# Minibinder mutations against an alphaproteobacterial head-tail joining protein

A proline in a loop is the landmark of this site on the head-tail joining protein from Alphaproteobacteria. The site also takes in a helical surface rich in leucine and phenylalanine, and strands that mix hydrophobic and charged side chains. The binder has 90 residues and meets the target mainly through two helices. All structures and changes in binding here are computed, not measured.

Target sequence: MGLLDGGLQAVFAGAFGPLFLDGTLHKVETTPDGEGGVIRTPTDTPIKGMVDRYSEAYRASAGIPETDARLIVLQHGVGAAPDTDSEITLRGARYRVMAVEQDPAQAAWTIRGRPV

Starting binder: LKAIRRMIRQLKANLKFMRLLIKEAKKNIKKEKRKMKAGEVTEHTKAPKTGFSYVDLKSIFKFFKMMYGIVQKLLRRTRRRLARAKAAHN

A model of the two together, with the target as the first chain:
């Protein structure tokens, strides 16, 4: 039985949970108001995440601003995915989500976050 | 000092875990590559055991390599913290 045969998301969360910090995913959900407009409802979800830095070489080659951090967020137990309308709080700093990338095994989201 | 040593042990365990995941990803990449050369699958064909294609596995491998680098960085920083703490204690 190989490590990639299933359940990687939960196994990854178990192995890395002690290293990842408590944080918050801030989403705004919209619903129709019945009159052609929308109702915007803020929703906060607990997450486990890490803040990392992009290397200078990678920043230059990929065009990543110096302000931006690489956030790694565990997917396990998080029901709604972050998107570019989302914000993330980790270690008391709030980040606007600029880009989201996900591995096909769905272990974590890799997020380019810009401090706000 | 005890908390710093515990962190080092945890980071070493995480590196070992990542090495196993990287090895497993490499093994599966080689399997799919052989099937592709034999004309049995395309790069997008999901393997029955894993549910991942060659393209998926390459992406997973890239993610595992990134995580390995992050944990290595953390371990280096933590070892420096231990050395500084020992020097300050003496």
């Amino acid at each position: 039985m190989g490590l990639l045969d299933g359940g990687l998301q939960a196994v990854f969360a178990g192995a890395f949970g002690p290293l990842f910090l408590d944080g918050t995913l801030h989403k705004v959900e919209t619903t129709p108001d019945g009159e052609g407009g929308v109702i915007r409802t803020p929703t906060d979800t607990p997450i486990k995440g890490m803040v990392d830095r992009y290397s200078e070489a990678y920043r230059a080659s990929a065009g990543i601003p110096e302000t931006d951090a690489r956030l790694i967020v565990l997917q396990h137990g998080v029901g709604a995915a972050p998107d570019t309308d989302s914000e993330i709080t980790l270690r008391g700093a709030r980040y606007r989500v600029m880009a989201v990338e996900q591995d096909p095994a769905q272990a974590a989201w890799t997020i380019r976050g810009r401090p706000v | 000092l005890k908390a710093i040593r515990r962190m080092i042990r945890q980071l070493k365990a995480n590196l070992k875990f990542m090495r196993l995941l990287i090895k497993e990803a490499k093994k599966n990449i080689k399997k799919e590559k052989r099937k592709m050369k034999a004309g049995e699958v395309t790069e997008h064909t999901k393997a029955p055991k894993t549910g991942f294609s060659y393209v998926d596995l390459k992406s997973i491998f890239k993610f595992f390599k990134m995580m390995y680098g992050i944990v290595q960085k953390l371990l280096r920083r933590t070892r420096r913290r231990l050395a500084r703490a020992k020097a300050a204690h003496n």

Mutations are always in the binder, and each variant is compared with the parent sequence, meaning the best design up to that point.

## M18L, S59K and I70V

With M18L, S59K and I70V, the modelled complex seems more tightly bound. Each position keeps its partners: Leu18 in helix 1 meets target Phe16, while in helix 2 Lys59 meets target Pro104 and Val70 meets target Met50, Asp52 and Ile72. Elsewhere, binder Asn14 and Lys73 gain hydrogen bonds to the target backbone, though some packing on target Phe12 and Phe16 is lost. No mutation can be credited alone, and all three carry forward.

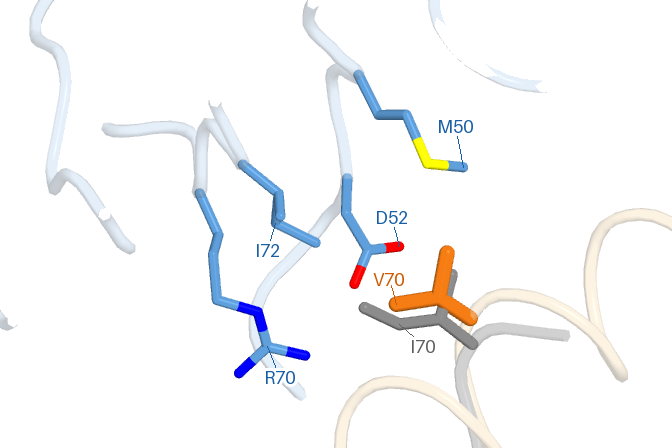
I70V beside target Met50, Asp52, Arg70 and Ile72, with the old side chain gray, the new one orange and target residues blue. Only one of the repeated predictions is pictured each time, with dashes for its possible hydrogen bonds; the text goes by what most predictions agree on, which may be fewer bonds.

## E24D, L57I and F64S

For the E24D, L57I and F64S variant, predicted affinity declines. Binder Phe64 in helix 2 rests against target Leu4 and Leu8, whereas serine finds no lasting partner. Losing that hydrophobic cover may outweigh Asp24's new hydrogen bonds to the backbone of target Leu3 and Leu4, and Ile57's closer contact with target Leu4.

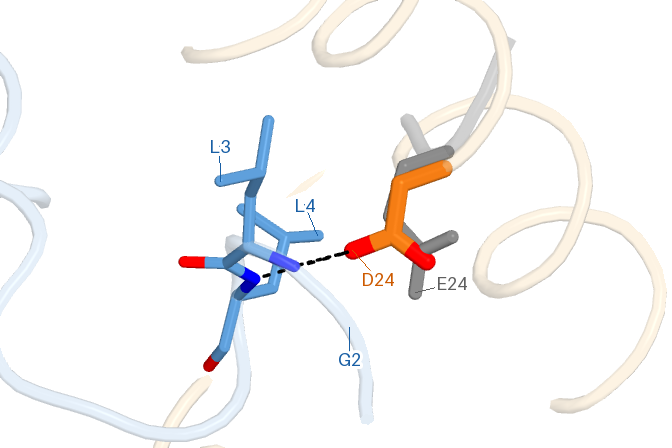
E24D with target Gly2, Leu3 and Leu4.

## D56P

Were the binder to take on D56P, the expected result would be a large loss of binding. Both side chains lie against target Pro104, while binder Lys49 and Thr50 lose target Asp5 and Leu4, respectively. Proline removes a negative charge and constrains the backbone, either of which could unsettle this part of helix 2.

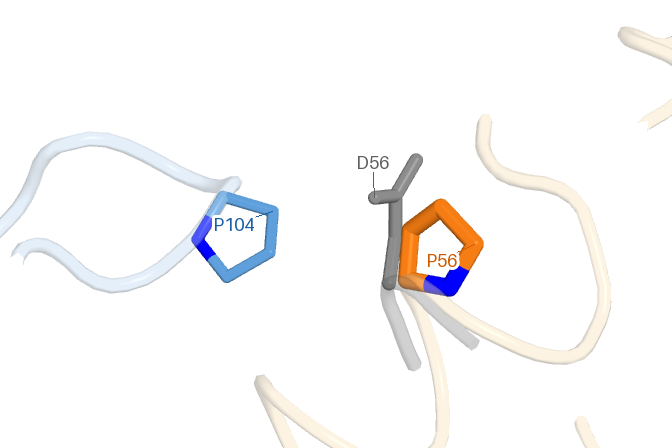
D56P with target Pro104.

## N14G, E24D and T50N

Predicted affinity with N14G, E24D and T50N shows no real departure from the parent sequence, which is retained. Gly14 gives up a hydrogen bond to the backbone of target Ala15, Asp24 makes one to that of target Leu3, and Asn50 in the loop only grazes target Leu4. New packing of binder Phe17 and Leu21 on target Phe12 may offset the losses.

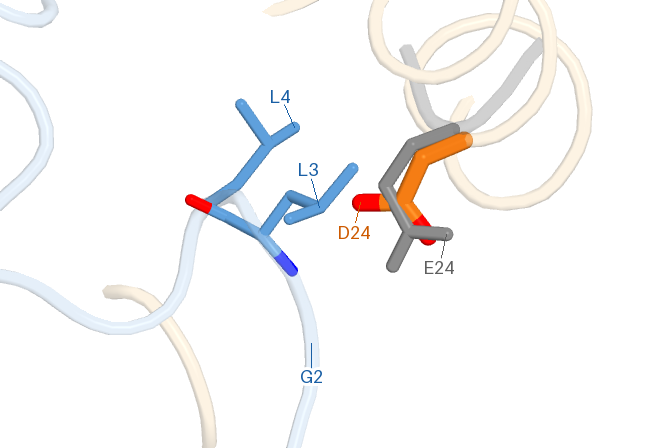
E24D beside target Gly2, Leu3 and Leu4.

## D56N, K59Q and M67L

With D56N, K59Q and M67L, the modelled complex seems far more loosely bound. Asn56 and Gln59 still touch target Pro104, but neither is charged. In helix 2, Met67 spans target Phe12, Phe20 and Ile72, while the shorter, branched leucine reaches only the first. The lost charges, the reduced reach or both could be responsible.

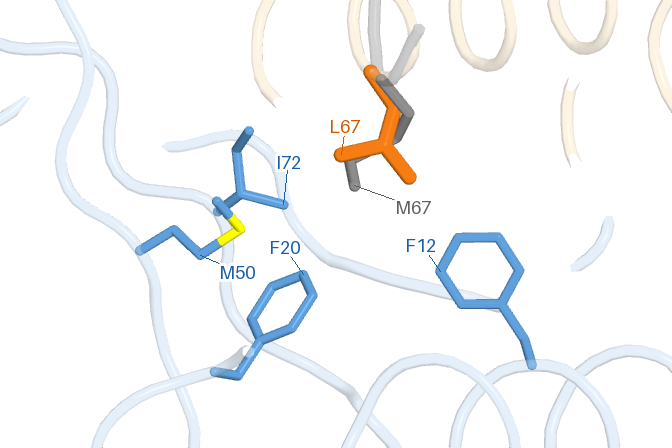
M67L with target Phe12, Phe20, Met50 and Ile72.

## D56K

For the D56K variant, computed affinity declines sharply. Lysine meets target Pro104 as aspartate does, so the contacts offer no explanation. The proline, asparagine and lysine variants all remove the carboxylate, which suggests that it matters, perhaps electrostatically or by stabilizing helix 2.

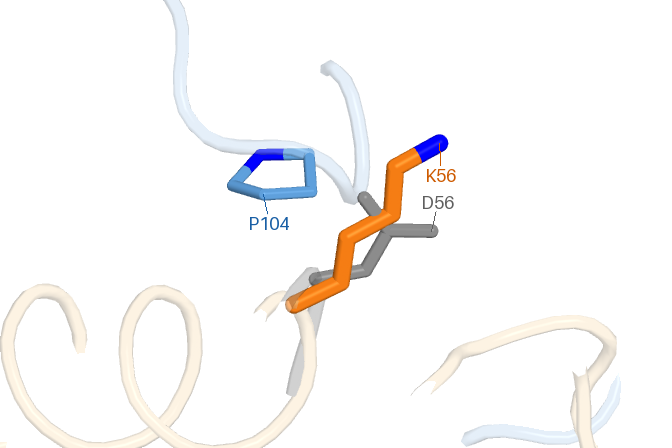
D56K with target Pro104.

## F64Y

Were the binder to adopt F64Y, the predicted result would be a loss of binding. Tyrosine keeps target Leu8 but loses Leu4, and binder Asn14 loses its hydrogen bond to the target backbone. Together with the serine variant, this suggests that the leucine patch prefers a wholly nonpolar partner.

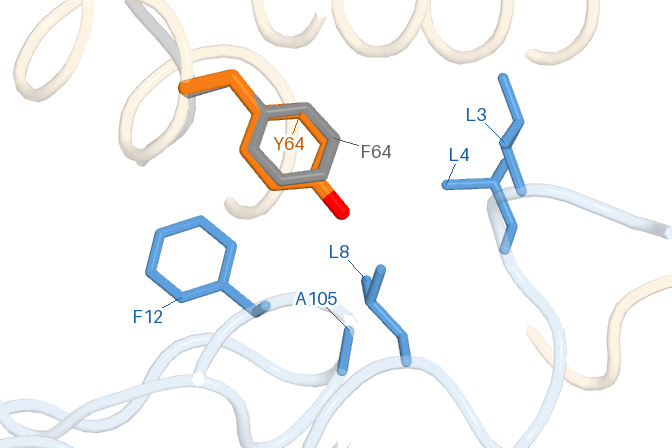
F64Y with target Leu3, Leu4, Leu8, Phe12 and Ala105.

## F17W, L57I and I60F

The prediction for F17W, L57I and I60F is a steep decline from the parent sequence. In helix 1, Trp17 trades target Leu3 for Phe12. Ile57 has no stable contact, and Phe60 extends beyond target Pro104 and Ala105 to Leu8. Two enlarged side chains may crowd the interface, though their effects cannot be separated.

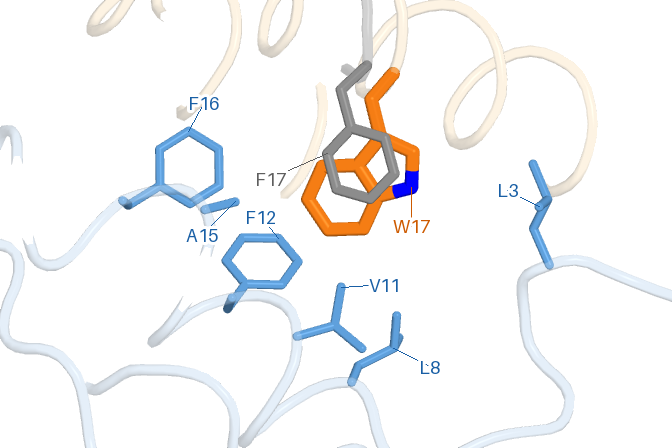
F17W with target Leu3, Leu8, Val11, Phe12, Ala15 and Phe16.

## N28Y, F63I and M66Q

With N28Y, F63I and M66Q, the computed complex seems more loosely bound. Binder Phe63 bridges target Phe12, Asp103, Ala107 and Ala108, of which isoleucine retains only Asp103. Gln66 exchanges packing on target Ile72 for a hydrogen bond to Thr110, and Tyr28 has only a faint hold on target Leu4. Thinner hydrophobic packing along helix 2 is a plausible cause.

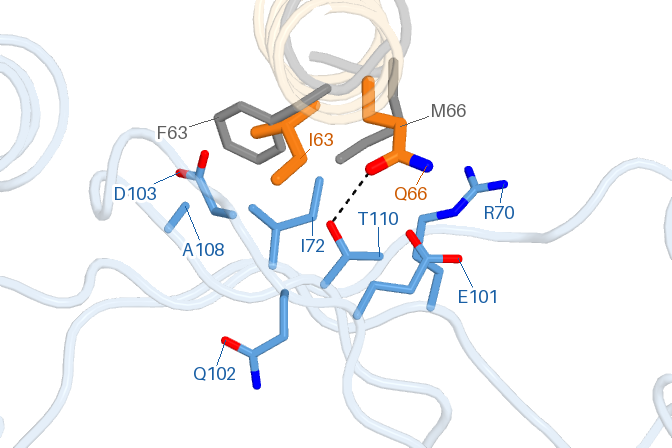
F63I and M66Q with target residues including Arg70, Ile72, Asp103, Ala108 and Thr110.

## I60L

For the I60L variant, predicted affinity improves. Both isomers sit against target Pro104 and Ala105, so the contacts do not account for the gain. Leucine branches farther from the backbone and generally suits a helix better, which may help helix 2 settle against the target loop. I60L joins the parent sequence.

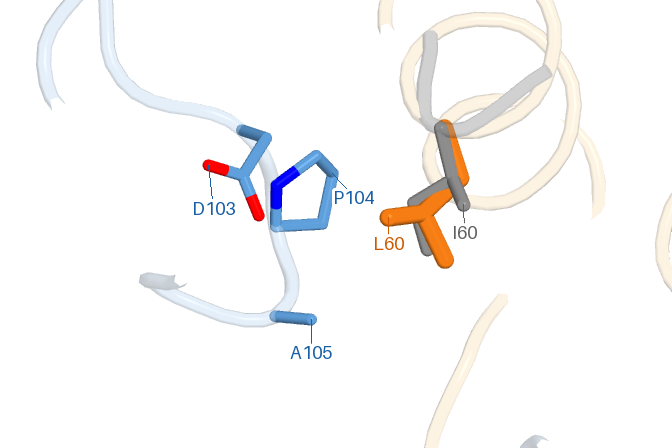
I60L with target Asp103, Pro104 and Ala105.

## V71T

Were the binder to take on V71T, the expected result would be an improvement in binding. Valine in helix 2 only brushes target Phe16 and Leu19, whereas the similarly sized threonine packs against that phenylalanine. Binder Met7 and Gln10 gain target Leu19, while binder Phe17 leaves target Ala15 and Phe16. The benefit may come from this reseating, since no new hydrogen bond to the target appears. V71T carries forward.

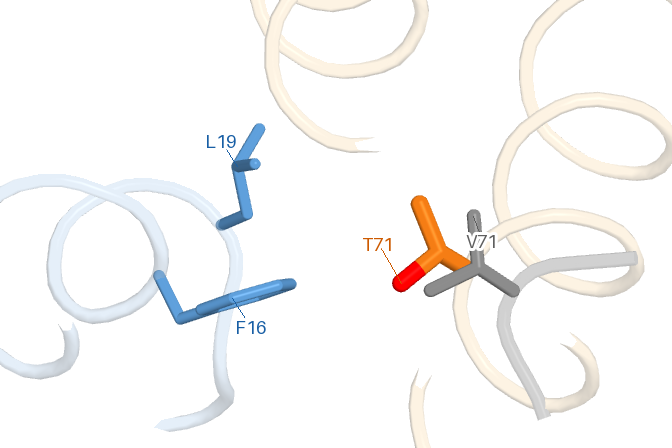
V71T with target Phe16 and Leu19.

## F17L

Computed affinity with F17L is about level with the parent sequence, which keeps Phe17. The ring lies on target Val11 and Phe12, while leucine just skims target Val11 and Ala15. New contacts from binder Leu21 to target Leu8 and from binder Asn28 to target Leu4 may compensate.

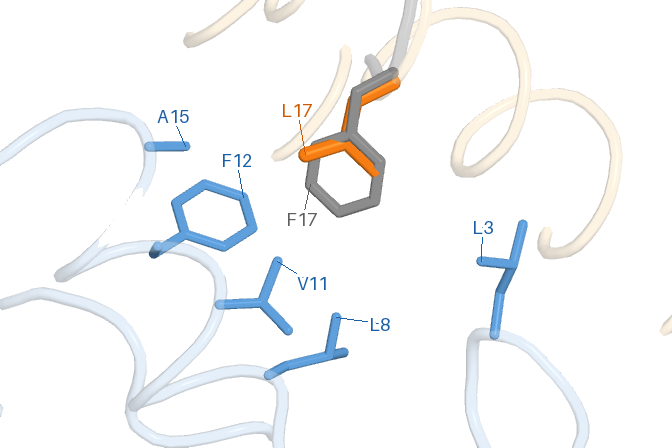
F17L with target Leu3, Leu8, Val11, Phe12 and Ala15.

## L21A, E24D and L60M

With L21A, E24D and L60M, the modelled complex seems less tightly bound. Binder Leu21 covers target Leu3 and Phe12, but alanine scarcely reaches the former. Asp24 again bonds to the backbone of target Leu3, and Met60 adds target Asp103 to its loop contacts. The gap at position 21 could explain the decline, as could a poorer fit of flexible methionine.

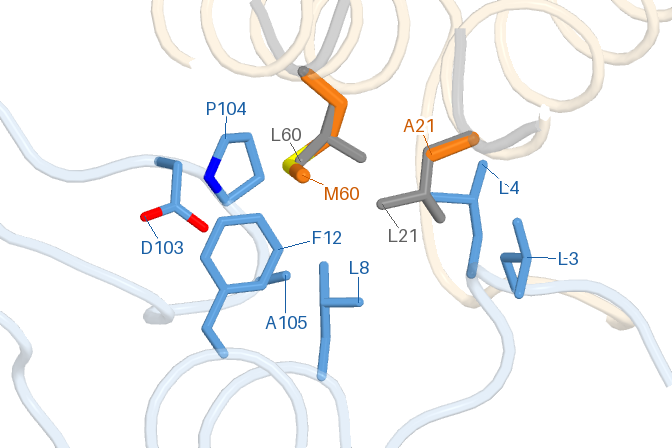
L60M and L21A with target Leu3, Leu4, Leu8, Phe12, Asp103, Pro104 and Ala105.

## L18F

For the L18F variant, predicted affinity falls steeply. The ring meets target Phe12 and Phe16 as leucine does, but binder Leu21 loses the first and binder Thr71 the second. The added bulk seems to cost its neighbors their packing.

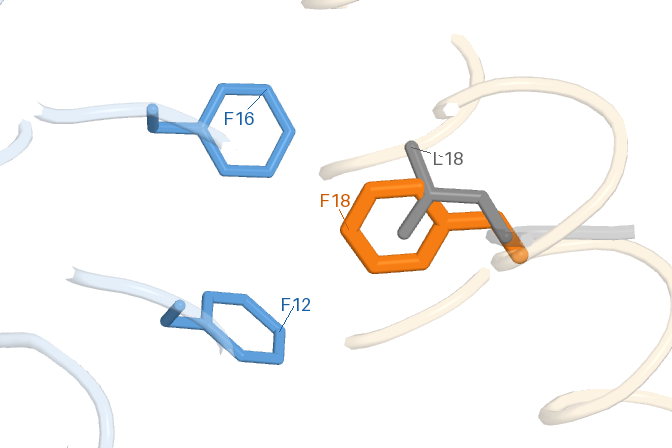
L18F with target Phe12 and Phe16.

## L74I

Were the binder to adopt L74I, essentially no change in binding would be expected. Either isomer in helix 2 touches target Met50, whose flexible side chain may accommodate both shapes. The parent sequence keeps Leu74.

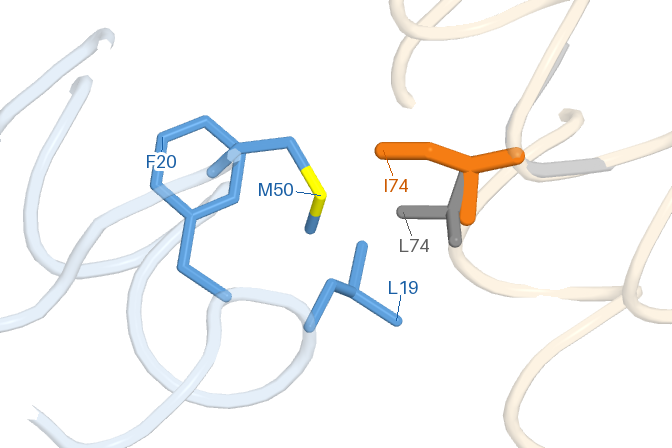
L74I with target Leu19, Phe20 and Met50.

## L60W

The prediction for L60W is a large decline from the parent sequence. Tryptophan keeps target Pro104 and Ala105 and adds Leu4 and Leu8. As in the variant containing Phe60, wider contact accompanies a poorer result, suggesting too little room here for an aromatic ring.

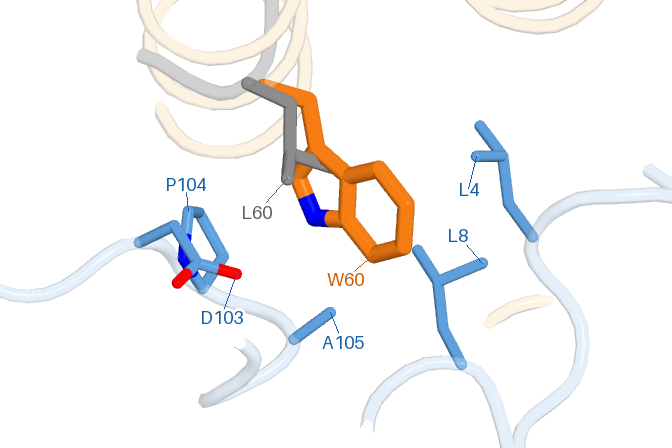
L60W with target Leu4, Leu8, Asp103, Pro104 and Ala105.

## M18L, S59K, I60L, I70V and V71T together

The best design overall carries these five mutations. It is predicted to bind far better than the starting binder, and its interface is modelled with confidence.

Final binder: LKAIRRMIRQLKANLKFLRLLIKEAKKNIKKEKRKMKAGEVTEHTKAPKTGFSYVDLKKLFKFFKMMYGVTQKLLRRTRRRLARAKAAHN

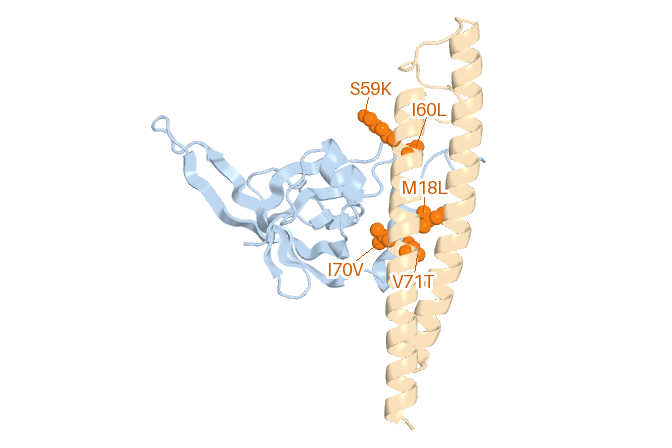
The whole final complex, with the target pale blue, the binder pale orange and side chains that differ from the start as orange spheres.

## What this target wants from a binder

The predictions favor closely fitted hydrophobic cover over target Phe12, Phe16 and the nearby leucines. Binder Leu18, Leu21, Phe63, Phe64 and Met67 supply it, although the evidence for positions 21, 63 and 67 comes from combined mutations. Beside target Phe16, threonine is preferred to valine at binder position 71.

At target Pro104, the predictions favor leucine at binder position 60 and aspartate at 56. On the strands, the best design keeps binder Met66 and Val70 against target Ile72, plus a salt bridge from binder Lys73 to target Asp52 that no variant tests. Binder position 17 tolerates leucine, and 74 tolerates isoleucine.

The changes to avoid, by these predictions, are aromatic bulk at binder positions 18 and 60, a hydroxyl-bearing side chain at 64, and replacement of Asp56. A side chain that touches more of this target does not necessarily fit it better.